# Fitting a minibinder to holo-[acyl-carrier-protein] synthase

The surface covered by the binder in this study consisted mostly of β-strands, with nonpolar side chains set among polar ones and with loops and helical segments alongside. It belonged to holo-[acyl-carrier-protein] synthase from Clostridium kluyveri. Nothing was tested at the bench: all structures and effects on binding were a model's predictions.

Target sequence: MIFGVGVDIVEIRRIKEAIEKHNTFIDRIFSKNEIEYLKNRNLRPEFVAGRFAAKEAVVKSLGSGFRGFDFKDIEIDRTASGRPTVVLKGKAKLMANKYGNYKIHLSISHGVDNAIAYAIMEVDKIEDSDCKDI

Starting minibinder, 71 residues: SDRIVLRASGRSRSGRDRSTLTLTFDARGRLLELDFQADPPVSFRDADALRAEIERQAAEEGIRMLALRRQ

Backbone model:
């Protein structure tokens, strides 16, 4: 069952500027594993922007009540075939676990000007709230 | 076959760009794959329209999706 969907669009130029102007930007947003991946791609702004958009999209897929997350709580990893995957930590993990077994699907795309991420939170089942106070 | 593929496509307001949203489900309705491709620029409105079309197709195939407006 699809619980939530998130999409985010990030200008690649904005990310390039943040990297150039703020020497703490990468370290503040990304985990050590993510930084290793991005450094292997020479911190190219399209890949950095893709991972940034992915974190925002995942947060949106968790629902409107989720606020005050740490960007590092949403770690973007990959399968052996290179497909992006999501590892939730901290508050993001606690929020997602409220729905029991879940899976987060992620797709990242970028062109010349923008990076875009689409995230879908799938859950096994949501309890029928009509049985509770209605 | 044993998979259900839902696909929505759209163009930007300029008419030149193409975006696609493809969801692949197993016969039990579990999501196997999500693929989103877009040629910039893409607005949130265009991305949401692709999601809405996928929801319409999912209903035709008997795949249940909770309609959440979390954008």
């Amino acid at each position: 069952m699809i619980f939530g969907v998130g999409v985010d669009i990030v200008e690649i130029r904005r990310i390039k500027e943040a990297i150039e102007k703020h020497n703490t930007f990468i370290d503040r947003i990304f985990s050590k594993n993510e930084i290793e991946y991005l450094k292997n791609r020479n911190l190219r702004p399209e890949f950095v922007a893709g991972r940034f958009a992915a974190k925002e999209a995942v947060v949106k897929s968790l629902g409107s009540g989720f606020r005050g997350f740490d960007f590092k709580d949403i770690e973007i990893d990959r399968t052996a075939s290179g497909r992006p995957t999501v590892v939730l930590k901290g508050k993001a993990k606690l929020m997602a676990n409220k729905y029991g077994n879940y899976k987060i699907h992620l797709s990242i795309s970028h062109g010349v000007d923008n990076a875009i991420a689409y995230a879908i939170m799938e859950v096994d089942k949501i309890e029928d709230s009509d049985c509770k106070d209605i | 076959s044993d998979r259900i593929v839902l696909r929505a496509s759209g163009r930007s307001r300029s008419g030149r760009d193409r975006s696609t949203l493809t969801l692949t489900f197993d016969a039990r309705g579990r999501l196997l794959e999500l693929d989103f491709q877009a040629d910039p620029p893409v607005s949130f409105r265009d991305a949401d329209a692709l999601r809405a079309e996928i929801e319409r197709q999912a209903a035709e195939e008997g795949i249940r999706m909770l309609a959440l407006r979390r954008q």

The starting design had no reliable placement on the target. Each variant was made from, and compared with, the best design so far, called the template.

## Variant 1

Ser19Arg/Leu50Ala/Arg69Tyr gave a poorer predicted binder. The swaps lay in the binder's second strand, helix and C-terminal tail, respectively. Neither design could be placed with confidence, so contacts offered no explanation, and the start remained the template.

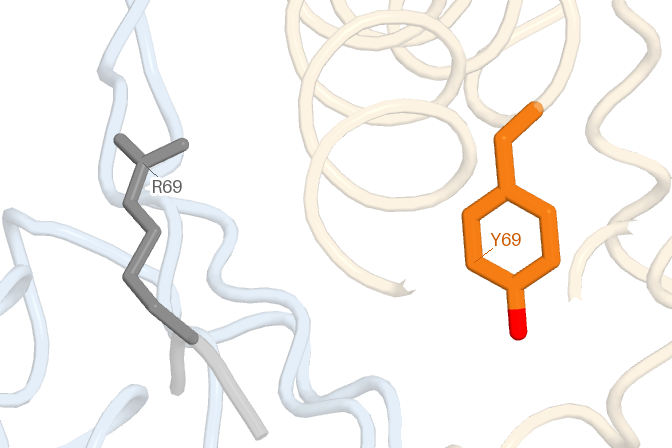
Arg69Tyr, with the old binder laid onto the new pose, the old side chain gray and the new orange; target residues, otherwise blue, are too distant to appear. These views use one predicted model apiece and draw its polar contacts as dashes; the text goes by what most predictions agree on, which may be fewer bonds.

## Variant 2

With Leu50Ala/Arg51Trp/Arg69Tyr, the modelled interaction became far stronger. A defined pose emerged, in which Trp51 on the helix lay against target Val5 and Ile120, while Ala50 grazed target Tyr118. In the tail, Tyr69 rested on target Lys60, Gly63 and Ser64.

An indole ring can cover a nonpolar patch without the cost of burying arginine's charge, making Trp51 a plausible anchor. However, this design also differed from variant 1 in retaining Ser19, so the tryptophan's effect was not isolated. All three swaps entered the template.

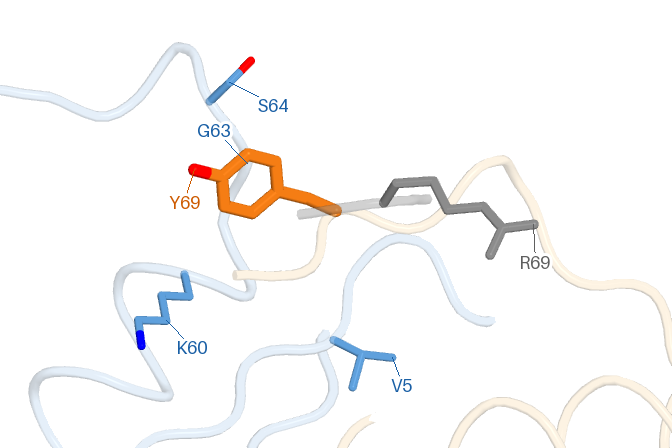
Arg69Tyr beside target Val5, Lys60, Gly63 and Ser64.

## Variant 3

The predicted effect of Arg13His/Phe25Leu/Leu68Met/Arg70Glu was strongly negative. In the template, Phe25 in the second strand had met target Ile2, and Leu68 in the tail had lain along target Ile2 through Val5. Arg70 had only brushed target Val5, and loop residue Arg13 had no lasting partner. The variant lacked a dependable pose, perhaps because nonpolar packing near the target's N-terminus was disturbed, and was dropped.

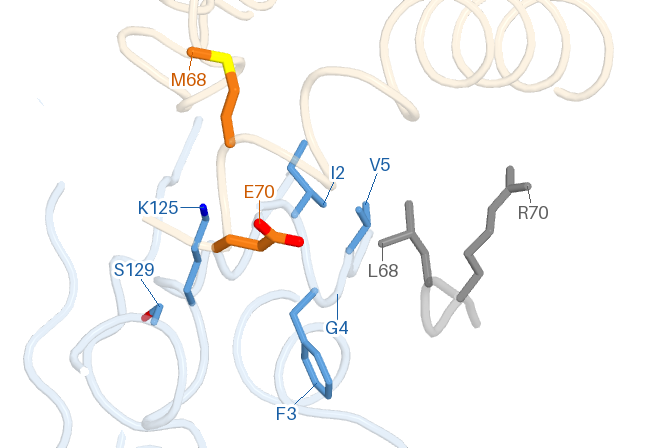
Leu68Met/Arg70Glu laid onto the earlier pose, with target Ile2, Phe3, Gly4 and Val5.

## Variant 4

Phe36Thr/Ser43Ile was much less likely to bind, by the model. Phe36, in the third strand, had made a backbone hydrogen bond to target Ser107 and pressed against target Ile116 and Tyr118. Loop residue Ser43 had merely skimmed target Ile9. Threonine is too small and polar to replace a phenyl ring, which may explain why the pose became uncertain, although the swaps were not separated. Neither was kept.

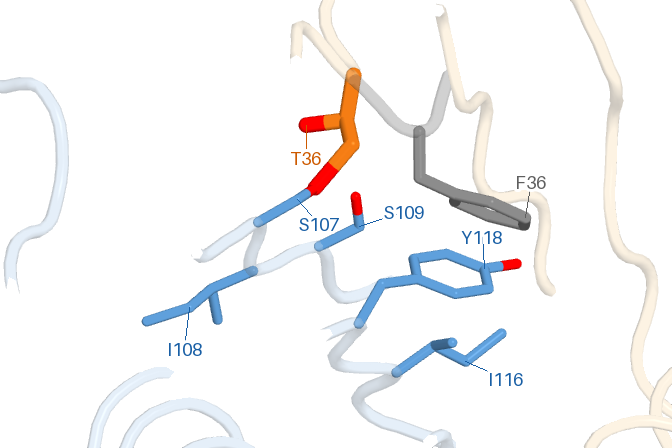
Phe36Thr among target Ser107, Ser109, Ile116 and Tyr118.

## Variant 5

Leu31Ser/Ser43Met was expected to hurt severely. From its loop, Leu31 had contacted target His105 and Ile120 and formed a backbone hydrogen bond to target Glu122. Serine would have surrendered most of that nonpolar surface, while methionine added bulk at binder position 43, near target Ile9. Either could have contributed to the loss of a credible pose, and the template stood.

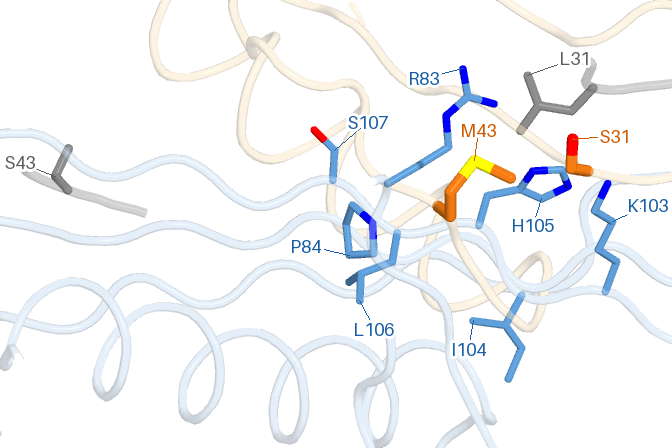
Leu31Ser/Ser43Met overlaid on the earlier pose, with target Arg83, His105, Leu106 and Ser107.

## Variant 6

Leu31Phe/Phe36Ala/Ala47Gly/Tyr69Leu produced a far poorer predicted binder, with no settled placement. All four positions had touched the target, including Ala47 on the helix, beside target Val7 and Tyr118. The swaps removed the rings facing target Ile116 and Lys60, enlarged the side chain at target His105, and introduced a glycine that could loosen the helix. No single cause could be assigned, and the set was discarded.

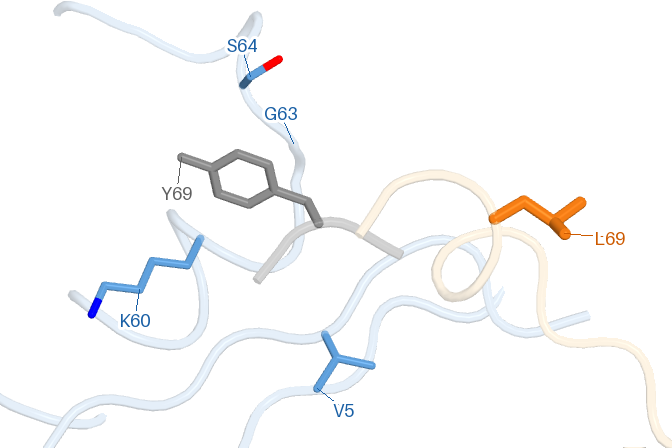
Tyr69Leu laid onto the earlier pose near target Val5, Lys60, Gly63 and Ser64.

## Variant 7

The modelled interaction weakened sharply with Phe25Gly/Val42Ala/Ser43Glu/Phe44Tyr. Phe44 on the helix had covered target Val7, Asp8 and Ile9, whereas loop residue Val42 had made no regular contact. Glycine removed the side chain that met target Ile2, and the new glutamate and tyrosine hydroxyl added polarity near target Ile9. Lost packing and the cost of burying polar groups were both possible reasons why no firm pose was found. The template was retained.

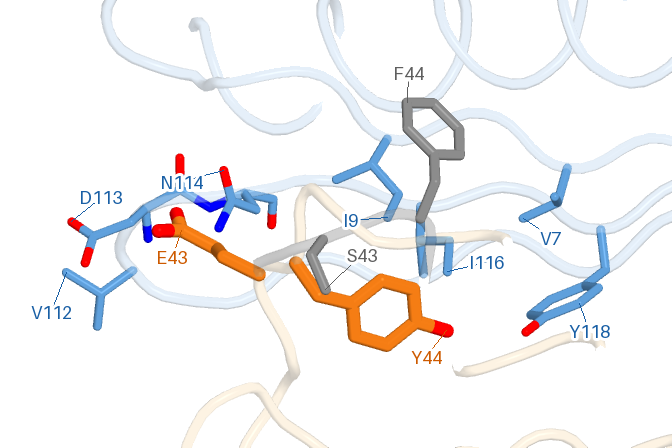
Phe44Tyr/Ser43Glu superposed on the earlier pose, with target Val7, Ile9, Asp113 and Ile116.

## Variant 8

Leu21Gln/Tyr69His had a large negative predicted effect. Leu21, in the second strand, had leaned on target Tyr118, and Tyr69 on target Lys60, Gly63 and Ser64. A polar amide and a smaller ring probably offered less hydrophobic surface at these sites. The variant could not be positioned reliably and was set aside.

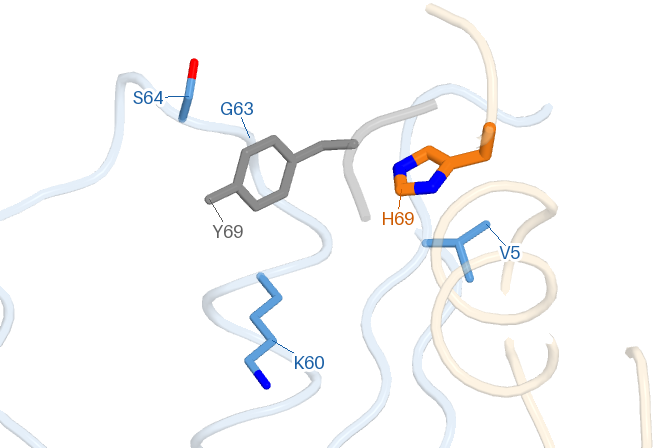
Tyr69His laid onto the earlier pose beside target Val5, Lys60, Gly63 and Ser64.

## Variant 9

Arg3Glu/Ala47Leu made a better predicted binder. Where Ala47 had packed only against target Val7, Leu47 also reached target Ile9, Ile116 and Tyr118, keeping the backbone hydrogen bond to the last. Binder Val42 gained contact with target Ile116 as well. Loop position 3 of the binder had no consistent partner before or after, so fuller nonpolar packing by leucine was the likelier explanation, though untested alone. Both swaps were carried forward.

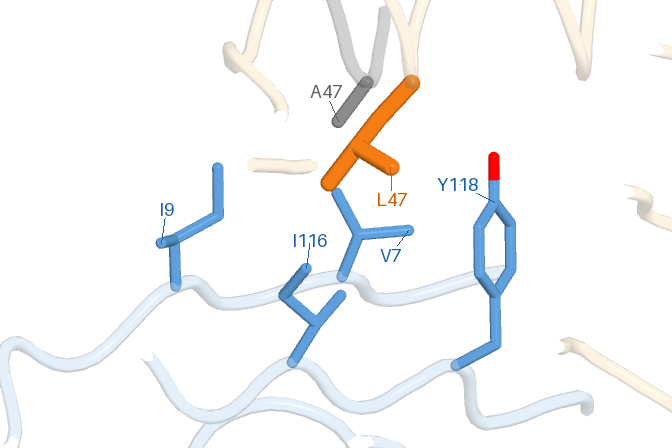
Ala47Leu among target Val7, Ile9, Ile116 and Tyr118.

## Variant 10

By the model, Ser19Arg/Arg28Asp/Glu60Ala was far less likely to bind. These positions, in the second strand, a loop and the helix, engaged the target in neither design, leaving the result unexplained by contacts. Each swap altered charge, which might have acted indirectly. None was adopted.

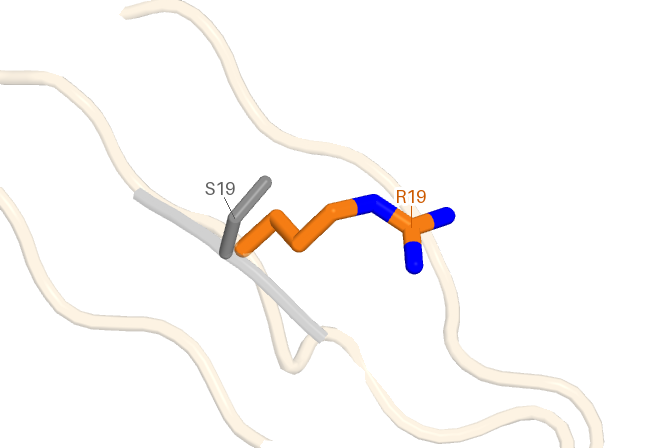
Ser19Arg, with no target residue close enough to draw.

## Variant 11

Val5Thr/Ser14Asp was expected to hurt. Binder positions 5, in the first strand, and 14, in a loop, had no persistent target contact with either side chain. The interface again supplied no reason, and the template was unchanged.

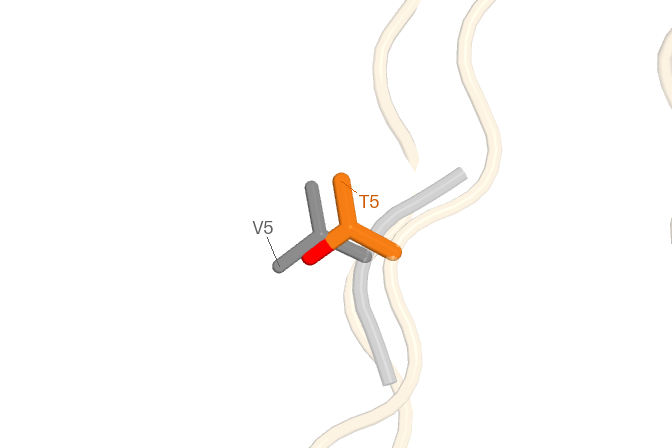
The binder's Val5Thr swap, with no target residue in drawing range.

## Variant 12

For Asp17Asn/Arg28Asp/Arg30Lys/Pro40Phe, the predicted effect was positive. All four swaps lay in loops. Arg30 had scarcely reached target Glu122, whereas Lys30 formed a salt bridge with target Asp124. Binder positions 17 and 28 remained unengaged, and Phe40 gave up proline's packing against target Gly111 and Asn114.

Binder Phe36 and Ala38 also lost contact with target Ser109, and Leu68 lost a main-chain hydrogen bond with target Phe3. The new charge pair may have outweighed these losses, but no swap was isolated. This variant became the template.

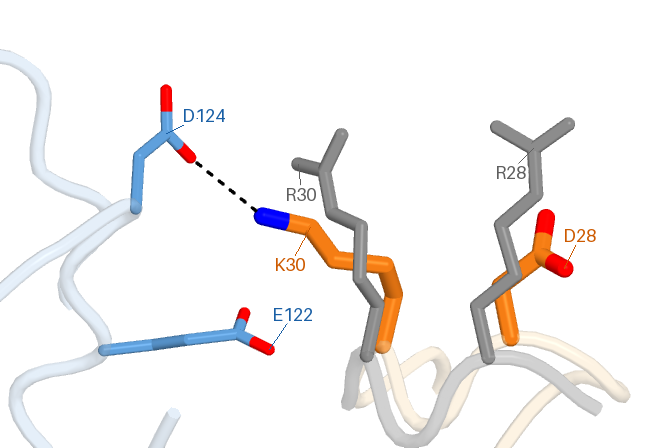
Arg30Lys/Arg28Asp with target Glu122 and Asp124.

## Variant 13

Glu33Arg/Leu34Phe/Arg70Asn weakened the modelled interaction. In the third strand, Leu34 had nestled among target His105, Leu106, Ser107, Tyr118 and Ile120; phenylalanine kept all but Leu106. Arg33 lost a glancing contact with target Arg83, and Asn70 in the tail touched the target only lightly.

Although binder Phe40 gained packing against target His110, Gly111 and Asn114, Phe36 lost its backbone hydrogen bond to target Ser107. The bulkier ring at position 34 may have displaced the binder strand. The swaps were not retained.

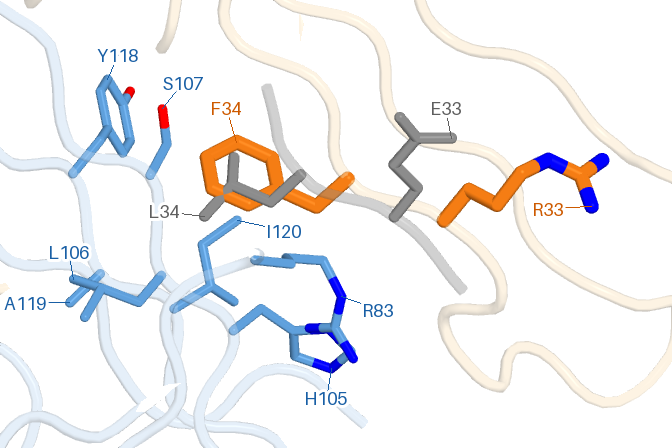
Leu34Phe/Glu33Arg with target Arg83, His105, Leu106, Ser107, Tyr118 and Ile120.

## Variant 14

Leu34Tyr/Asp35Gly/Pro41Asn was a much poorer predicted binder. Yet Tyr34 kept leucine's partners and added a hydrogen bond to the backbone of target Tyr118. Loop residue Asn41 replaced proline's faint contacts with hydrogen bonds to target Val112 and Asp113, and Gly35 still grazed target Ser107.

These contacts did not account for the decline. Adding glycine and removing proline may have made the binder more flexible, and new hydrogen bonds must also repay those lost to water. The template stayed.

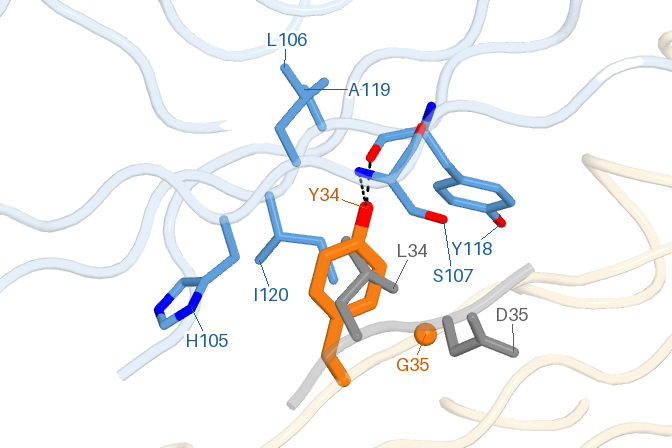
Leu34Tyr/Asp35Gly against target His105, Leu106, Ser107, Tyr118 and Ile120.

## Variant 15

Leu23Met/Phe25Asn/Asp35Met/Tyr69Arg was expected to hurt greatly. In the second strand, Leu23 and Phe25 had contacted target Ile120 and Ile2, respectively, while Asp35 in the third had brushed target Ser107. Tyr69 lay against target Val5 and Val7 in this template. Putting an amide and a charge where rings had met nonpolar side chains plausibly contributed to the absence of a trustworthy pose. The variant was rejected.

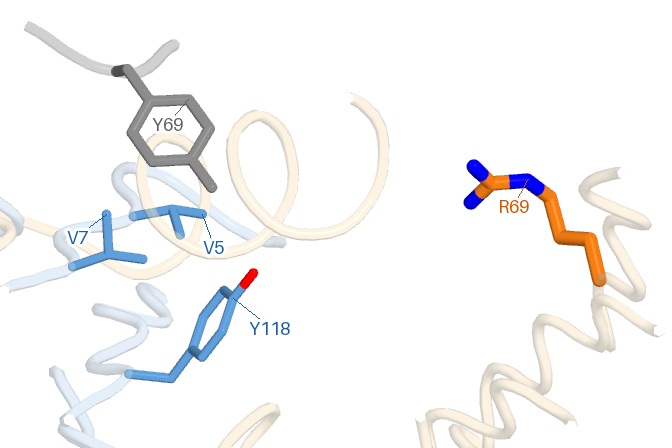
Tyr69Arg laid onto the earlier pose, with target Val5, Val7 and Tyr118.

## Variant 16

The predicted effect of Ser14Asp/Lys30Arg was about neutral. Arg30 preserved the salt bridge with target Asp124, suggesting that either cation could serve, and Asp14 found no partner. At target Phe3, binder Leu68 regained its main-chain hydrogen bond while Leu66 lost its packing. The apparent tolerance of Ser14Asp pointed tentatively to Val5Thr as the liability in variant 11. The template was not replaced.

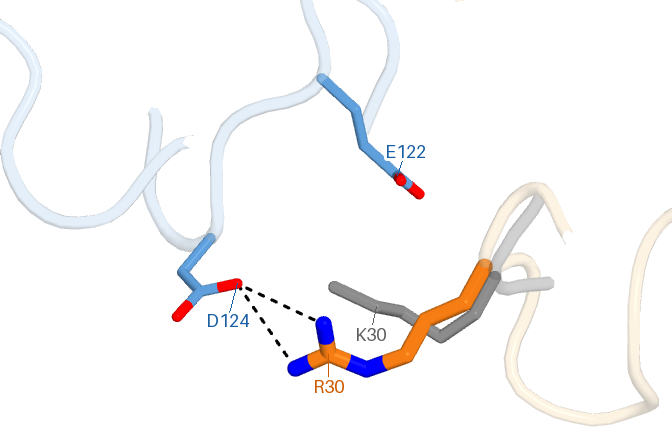
Lys30Arg beside target Glu122 and Asp124.

## What the predictions favored

The best design was variant 12, a far better predicted binder than the start, with a confidently modelled interface. It carried Arg3Glu/Asp17Asn/Arg28Asp/Arg30Lys/Pro40Phe/Ala47Leu/Leu50Ala/Arg51Trp/Arg69Tyr.

Its sequence: SDEIVLRASGRSRSGRNRSTLTLTFDADGKLLELDFQADFPVSFRDLDAAWAEIERQAAEEGIRMLALYRQ

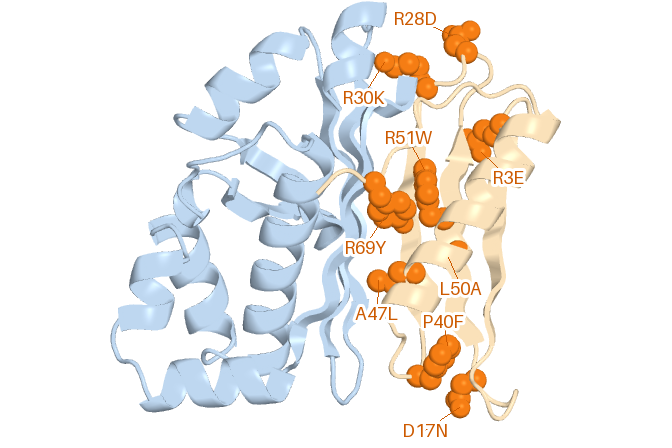
The whole final complex, with the target pale blue, the binder pale orange and side chains that differ from the start as orange spheres.

The predictions favored broad hydrophobic coverage of the target's strands. On the binder's helix, aromatic Phe44 and Trp51 flanked aliphatic Leu47, together covering target Val5, Val7, Ile9, Ile116, Tyr118 and Ile120. Binder leucines 21, 23, 31 and 34, with Phe36, extended this layer toward target His105. Binder Phe25 and Met65 met target Ile2, with which Leu66 formed a main-chain hydrogen bond, and Tyr69 supplied a ring over target Val5 and Val7. Polar support came from backbone hydrogen bonds to target Ser107, Tyr118 and Glu122, and from lysine or arginine at binder position 30, facing target Asp124.

Because swaps always came in groups, the cautions were inferences. The predictions disfavored sets that put smaller or more polar side chains at binder positions 21, 25, 31, 36, 44 or 69, or an aromatic ring at 34. They favored keeping well-fitted nonpolar side chains there, even over a variant offering extra hydrogen bonds.